The target is ADP-ribose pyrophosphatase from an unclassified Methanocella, and the sequence shown may be just one domain of it.

Target sequence: MIPGKDYVGLGVGAVIVREGRVLMLLRSDACRNNRGLWTIPGGMVEVSEGLEDAVRREVMEETGLRVLSVAFLSVSDRVFDGEHWVSILYRCETEGEPANTEPEKHRQIAWRGLDDLPTGITLPSRDAIDAYRMTRGL

The starting design is an 89-residue minibinder: SDIDEDEAEDLAKKAISKKAGEDYDDVEILDVQEYDVQYKGSDGDRELVTLYLFEVKIEDDDDEYVVLVFASDDNPPKVIILGDPERRR

The predicted pose of the binder on its target:
């Protein structure tokens, strides 16, 4: 069974903003999907954990950041490239300096300006950032 | 537990009623989506569950809420309210 292809994949994602910039990861060619696209930190939900615990775990695993608080933003329901994903998207307050902790999966980690986002962004990440902007009146 | 959409709806309305302190009958379901979703199991196995996603509003309230109801054959249903049904000014 392949998540997103054989059944709907369930994921979480984190919008982390500091000084008008959102933290993003550039997906590598080793990724199964969305190769070469920028994404917010996130990943698949594990059955033994709550959604907020999932987003805390993924942020730590991918960036090394510790999540201080979690606030729901929106649900993203997207079909792309033969995959179907439902993603629960959160705004996260964090502490620490981010690092690329999974270089096999991500080529870069970078703060991207909310007014200067890259053109190649995963659909759930675009939904999350748009929802964040709406909560901020941007 | 193996529940259907009507049972999932009842759970969603009860959860909102309890959290918001509003009467069950004042909770309106605006829409429902049903998905067969796949989790990552603790040992790398995949688990399939039914997810009901309800869009919900409370009578005389402009705010909408999302309630997730997860149903599987082997586990009690799990209900998660997304957002805060307390009113905001």
């Amino acid at each position: 069974m392949i998540p997103g292809k054989d059944y709907v994949g369930l994921g979480v994602g984190a919008v982390i903003v500091r000084e008008g910039r959102v933290l993003m990861l550039l997906r590598s060619d080793a990724c199964r999907n969305n190769r070469g696209l920028w994404t917010i930190p996130g990943g698949m939900v594990e059955v033994s954990e709550g959604l907020e615990d999932a987003v805390r775990r993924e942020v730590m695993e991918e960036t090394g950041l510790r999540v201080l608080s979690v606030a729901f933003l929106s649900v993203s329901d997207r079909v792309f490239d033969g995959e179907h994903w439902v993603s629960i998207l959160y705004r996260c307050e964090t502490e620490g300096e981010p690092a690329n902790t999974e270089p096999e999966k991500h080529r870069q980690i970078a703060w991207r300006g909310l007014d200067d986002l890259p053109t190649g962004i995963t659909l759930p990440s675009r939904d999350a950032i748009d929802a964040y902007r709406m909560t901020r009146g941007l | 537990s193996d529940i259907d959409e009507d049972e999932a709806e009842d759970l969603a309305k009860k959860a909102i009623s309890k959290k918001a302190g509003e009467d069950y009958d004042d909770v309106e379901i605006l829409d429902v989506q049903e998905y067969d979703v796949q989790y990552k199991g603790s040992d790398g196995d995949r688990e399939l569950v039914t997810l009901y996603l309800f869009e919900v509003k409370i009578e005389d309230d402009d705010d909408e809420y999302v309630v997730l109801v997860f149903a599987s054959d082997d586990n009690p249903p799990k209900v998660i309210i997304l957002g805060d049904p307390e009113r905001r000014r």

The site on the target combines strand residues (L10, F72, V75, D77, H84, V86, I88, Y90), loop residues (M1, Y7, V8, V45, E46, V47, E49) and the helix residue L51. All structures and binding effects here are computed, and would need experiments to confirm them.

Every replacement is in the binder. Each candidate is built from and compared with the reference, meaning the best design so far. The first reference is the starting design, which the calculation cannot place reliably on the target.

## Candidate 1

With Y39T, L53A and L68I in the binder's first, second and third strands, predicted binding is reduced. Two side chains shrink and the third changes its branching. Neither this candidate nor the reference has a dependable binding mode, so contacts cannot explain the decline.

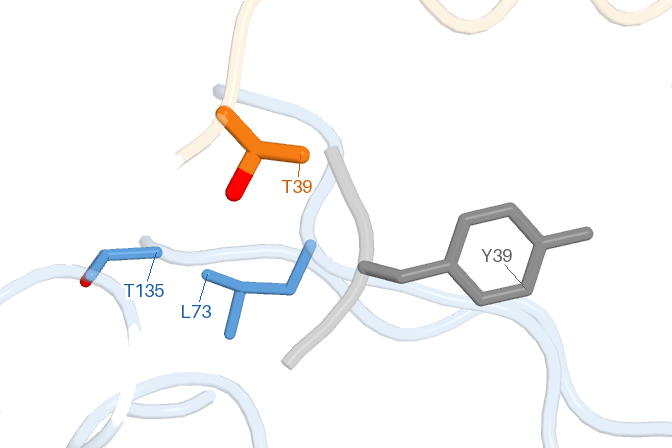
Y39T near target L73 and T135, with the old binder laid onto the new pose; the old side chain is gray, the new one orange and the target's residues blue. Dashes in these pictures mark polar contacts in a single prediction; some don't hold up in repeat predictions, and the text doesn't count them.

## Candidate 2

D36E, Y39F and L48R leave predicted binding essentially unchanged. In the first strand, an acid lengthens and an aromatic ring loses its hydroxyl, while the second strand gains a positive charge. The binder's placement remains uncertain, and the starting design stays the reference.

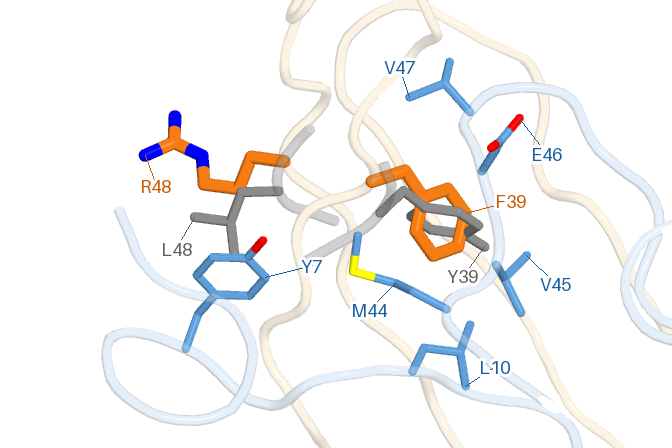
Y39F and L48R with target Y7, L10, M44, V45, E46 and V47.

## Candidate 3

Y39L alone improves predicted binding greatly. The binder now has a well-defined position, with L39 of its first strand nestled against target L10, V45 and V47. These aliphatic side chains plausibly accommodate a branched, nonpolar leucine better than a long aromatic ring or a small polar group. That fits the uncertain placements with phenylalanine and threonine, although both came with other changes. Y39L is carried forward in the new reference.

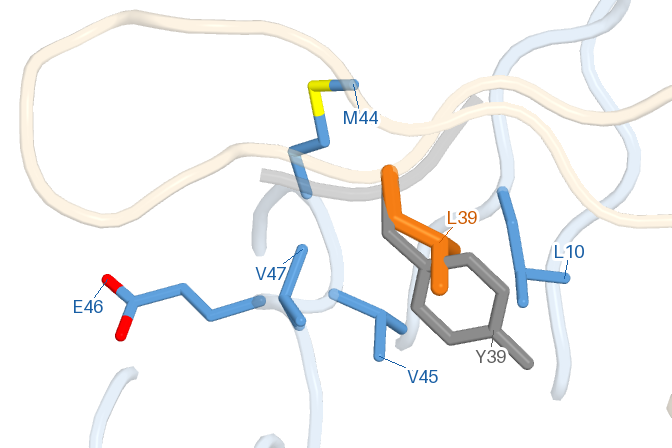
Y39L among target L10, M44, V45, E46 and V47.

## Candidate 4

The combination L51A, L82Y and G83W is strongly disfavored by the calculation, and the defined binding mode disappears. In the reference, binder L82 in the fourth strand lies against target F72 and I88. Binder L51 in the second strand only grazes target L10, and the loop residue G83 grazes target F72. Two large rings may crowd the F72 patch, or alanine may weaken the binder's own sheet, but the effects cannot be separated.

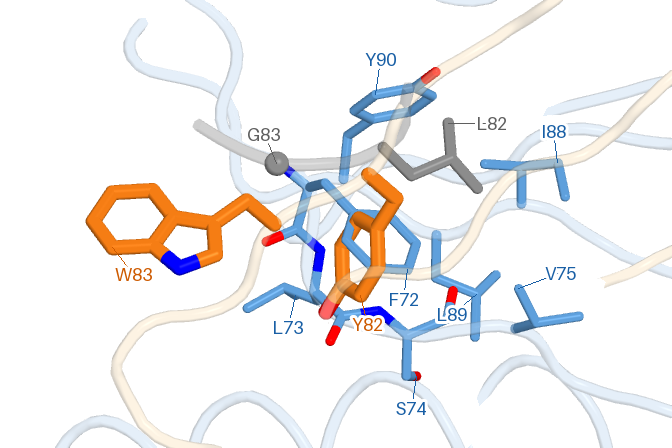
L82Y and G83W near target F72, V75, I88 and Y90, with the variant laid onto the earlier design's pose.

## Candidate 5

V37P is predicted to destabilize the complex severely. Valine rests against target V8, whereas proline only skims target Y7, V8 and L10. The neighbors suffer too: binder D36 and Q38 both lose their backbone hydrogen bonds to target V8, and D36 loses contact with target Y7. Proline lacks an amide hydrogen and restricts the backbone, so it probably distorts the first strand where it pairs with the target.

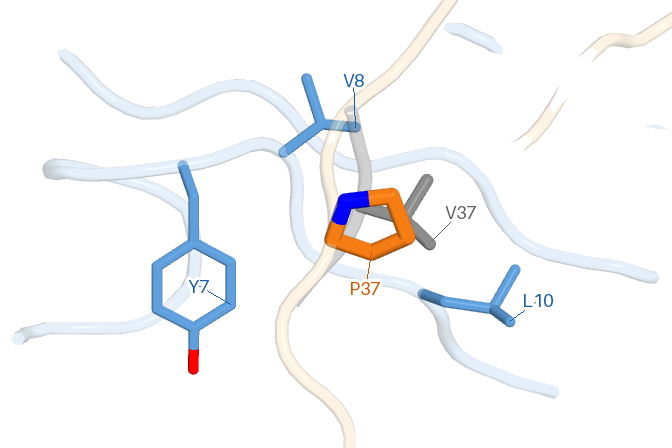
V37P beside target Y7, V8 and L10.

## Candidate 6

After K40Y, I80F and R88W, predicted affinity is about the same. At the end of the first strand, binder K40 contacts target M44 and E46 and forms backbone hydrogen bonds with target V45 and V47. Tyrosine meets target P3 instead and keeps only the V47 bond. Binder Q38 also trades its bond to target V8 for contact with target Y7.

In the fourth strand, F80 touches target L51 just as isoleucine does, while loop position 88 has no consistent partner with either residue. The changes are tolerated as a group but are not kept.

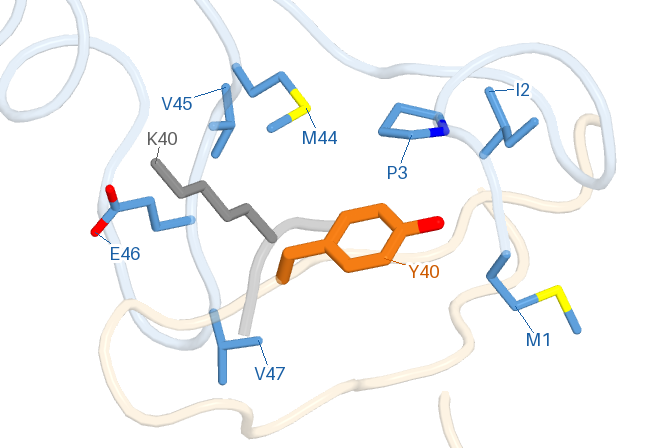
K40Y with target M1, I2, P3, M44, V45, E46 and V47.

## Candidate 7

K40R on its own makes no appreciable difference to predicted binding. Arginine preserves lysine's contacts and both backbone bonds, and adds a salt bridge to target E46. It also comes close to the positively charged target R57, so repulsion may offset the attraction. The reference keeps lysine.

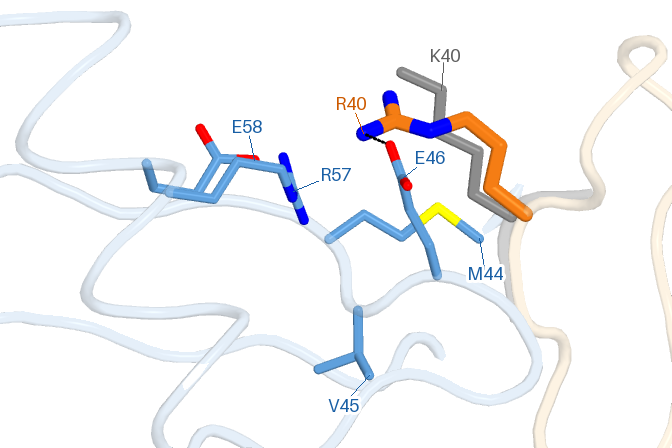
K40R near target M44, V45, E46, R57 and E58.

## Candidate 8

K78R scores level with the reference in the calculation. Either basic side chain at this fourth-strand position only brushes target E49 and G50, and binder Q38 picks up contact with target Y7. Position 78 seems too peripheral for so conservative a swap to matter, and it is not adopted here.

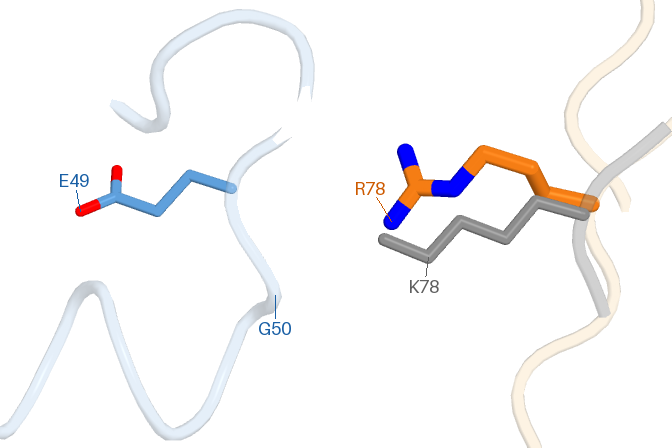
K78R next to target E49 and G50.

## Candidate 9

With L48F, L51E and L82K, predicted affinity is far lower, and the binder can no longer be placed reliably. In the reference, binder L48 leans on target Y7, binder L51 lightly touches target L10, and binder L82 covers target F72 and I88. Putting charges against nonpolar surface is a likely cost, since they must shed water without an obvious partner. As in candidate 4, positions 51 and 82 change together, so neither can be singled out.

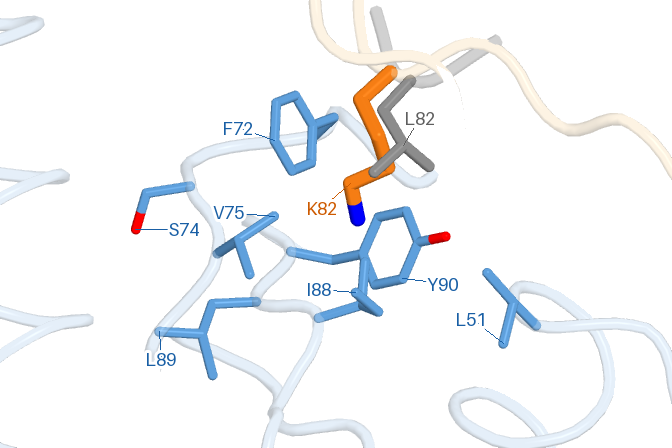
L82K near target L51, F72, V75, I88 and Y90, with the variant laid onto the earlier design's pose.

## Candidate 10

D36F sharply reduces predicted binding. The backbone hydrogen bond from this first-strand position to target V8 survives, but the contact that aspartate makes with target Y7 is gone. One aromatic ring might be expected to stack on another, yet the modelled phenylalanine does not. An acidic side chain may suit this spot better, though one lost contact is a thin explanation for so large a drop.

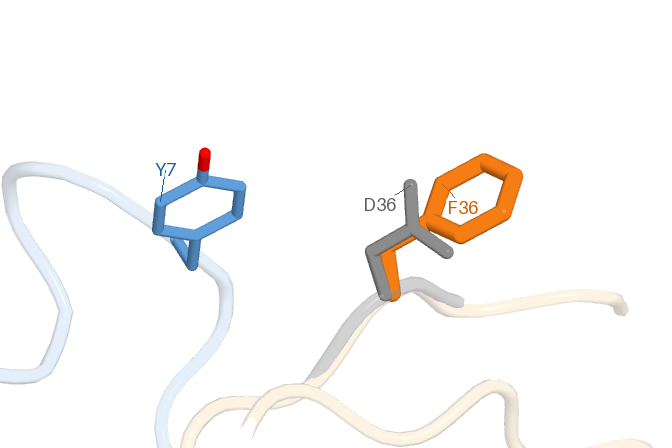
D36F beside target Y7.

## Candidate 11

G83K leaves predicted affinity much as it is. This loop position goes from grazing target F72 to lying against it, presumably through lysine's hydrocarbon stem. Meanwhile binder L68 loses contact with target I88. The gain and loss may cancel, and glycine stays.

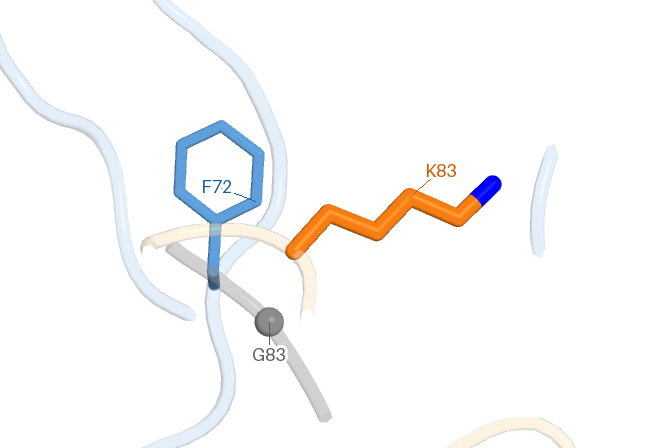
G83K beside target F72.

## Candidate 12

D36E, K40Y and R46M together score far below the reference in predicted binding. Binder E36 retains the contact with target Y7 and the backbone bond to target V8. Binder Y40 touches target P3 and M44 but gives up the contact with target E46 and the bond to target V45. In the second strand, position 46 shifts from target P3 to M1, and binder E47 loses target V47, while binder Q38 gains target Y7.

K40Y is tolerated in candidate 6, so the cost may come from R46M or from changing these nearby positions together. No single replacement is isolated.

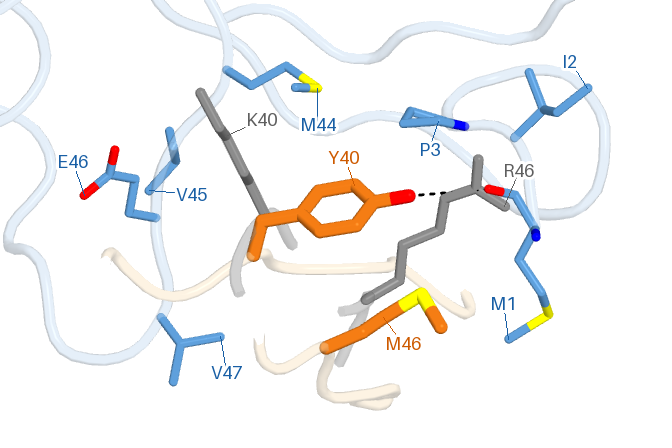
K40Y and R46M with target M1, I2, P3, M44, V45, E46 and V47.

## Candidate 13

The calculation neither favors nor disfavors D36E, R46Q and R88Q. Glutamate again reproduces aspartate's interactions with target Y7 and V8. Binder Q46 only skims target M1 and P3, where arginine rests on P3, and position 88 still has no lasting partner. None is kept, but the result suggests that neither D36E nor losing the charge at position 46 is enough to explain candidate 12.

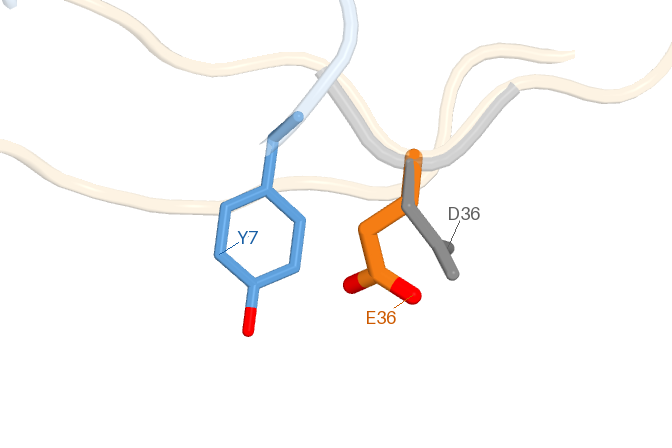
D36E next to target Y7.

## Candidate 14

With L53V, predicted binding is effectively unchanged. Leucine in the second strand reaches target V75, which the shorter valine does not, and binder Q38 gains contact with target P3. The V75 contact therefore looks dispensable in this setting. The reference retains leucine.

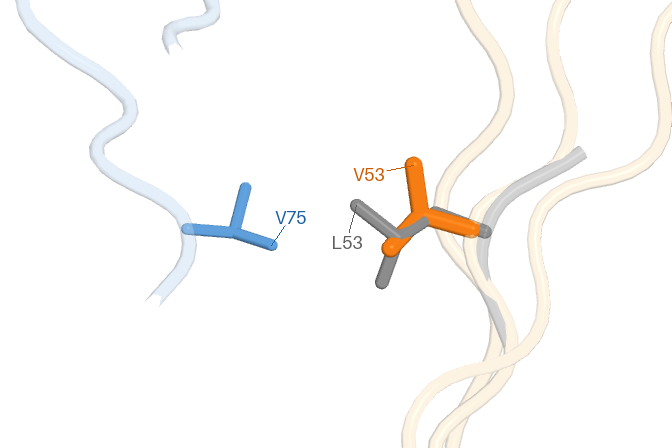
L53V near target V75.

## Candidate 15

Y24E, K40R and K78R together raise predicted affinity. Loop position 24 makes no persistent target contact as either tyrosine or glutamate. Binder R40 keeps only the backbone bond to target V47, binder R78 just brushes target E49, and binder Q38 gains contact with target Y7.

These contacts do not account for the improvement. Both arginine replacements are neutral alone, which points to an indirect effect of Y24E or of the combination, but Y24E is not tested separately. All three are carried forward with L39 in the new reference.

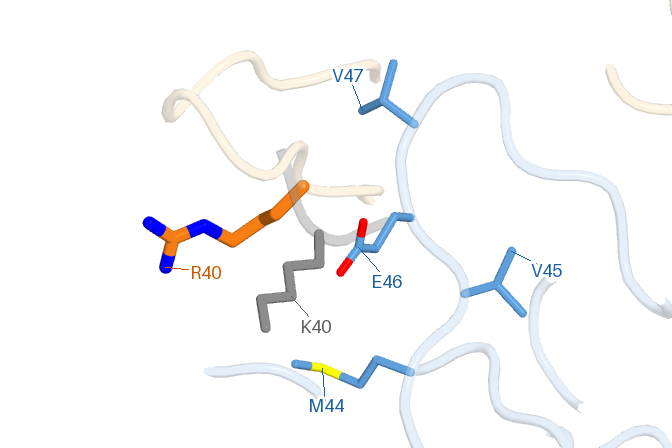
K40R alongside target M44, V45, E46 and V47.

## Candidate 16

N75Y is heavily disfavored by the calculation. The loop asparagine has no regular partner on the target, whereas tyrosine reaches target V47. Binder L39 regains contact with target V45, and binder R40 forms a salt bridge to target E46. At the same time, binder Q38 loses target Y7 and binder R46 loses target M1. The ring may shift the binder away from the target's N-terminal segment or strain its own loop; either way, the added contacts do not make up for it.

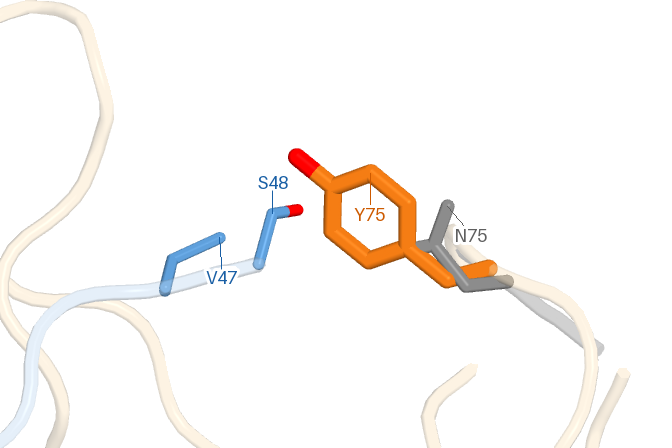
N75Y near target V47 and S48.

## Candidate 17

E86P has no clear effect on predicted binding. Neither residue at this loop position engages the target, and the only loss is the contact between binder R46 and target M1. Proline appears acceptable here, away from the paired strand, and the M1 contact seems inessential. The reference is unchanged.

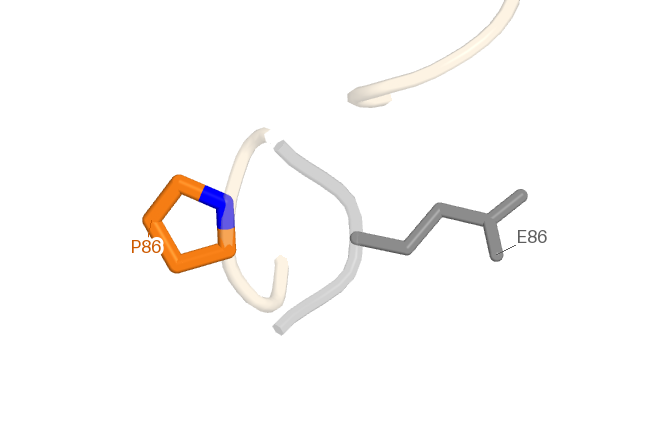
E86P, with the old binder laid onto the new pose and no target residue close enough to be drawn.

## Candidate 18

V37P, Q38G and R87Q are predicted to destabilize the complex greatly. Binder position 37 moves from target V8 to L10. Glycine at 38 only skims target Y7 and V8, where glutamine lies against target M1 and Y7. Binder D36 loses target Y7 and binder L82 loses target I88, while loop position 87 stays out of contact. V37P alone is very costly in candidate 5, making it the likeliest cause, and a flexible glycine may unsettle the strand further.

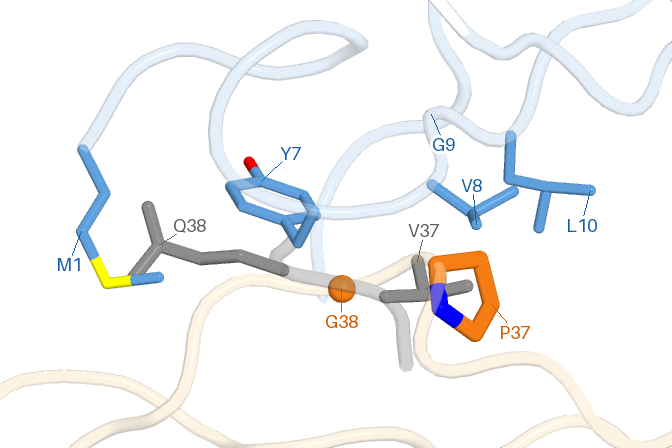
Q38G and V37P with target M1, Y7, V8, G9 and L10.

## The final design

The best design overall is candidate 15, which carries Y24E, Y39L, K40R and K78R. Its predicted binding is far better than that of the start, and its modelled interface is well defined.

Final sequence: SDIDEDEAEDLAKKAISKKAGEDEDDVEILDVQEYDVQLRGSDGDRELVTLYLFEVKIEDDDDEYVVLVFASDDNPPRVIILGDPERRR

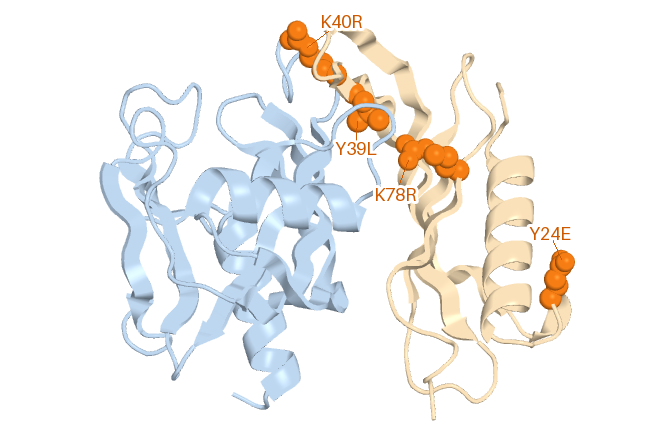
The whole final complex, with the target pale blue, the binder pale orange and the side chains that differ from the start as orange spheres.

## What the target asks of a binder

The predictions favor an interface built on binder positions 35 to 40, anchored by backbone hydrogen bonds from D36 to target V8 and from R40 to target V47. The clearest preference is for leucine at 39, against target L10 and V47. Position 37 favors the strand-forming valine over proline, and position 36 accepts aspartate or glutamate beside target Y7. Binder Y35 contacts target V8, H84 and V86 and hydrogen-bonds to target D77, but it is never varied, so its importance is inferred from the structure alone.

Beside this strand, the modelled interface is largely nonpolar. Binder V66, L68 and L82 cover target F72 and I88, binder F70 meets target L10, binder I80 meets target L51, and binder L48 meets target Y7. Keeping these hydrophobic, and keeping the leucines at 51 and 82, is the cautious choice, though the evidence comes from contacts and grouped replacements. Positions 40, 53, 78, 83 and 86 each tolerate a single replacement, and the salt bridge to target E46 brings no evident gain.

The calculations argue against proline at 37, phenylalanine at 36, tyrosine at 75, and combinations that put charge or aromatic bulk at 82 while replacing binder L51. They favor a regular pairing strand with well-fitted aliphatic side chains over added bulk.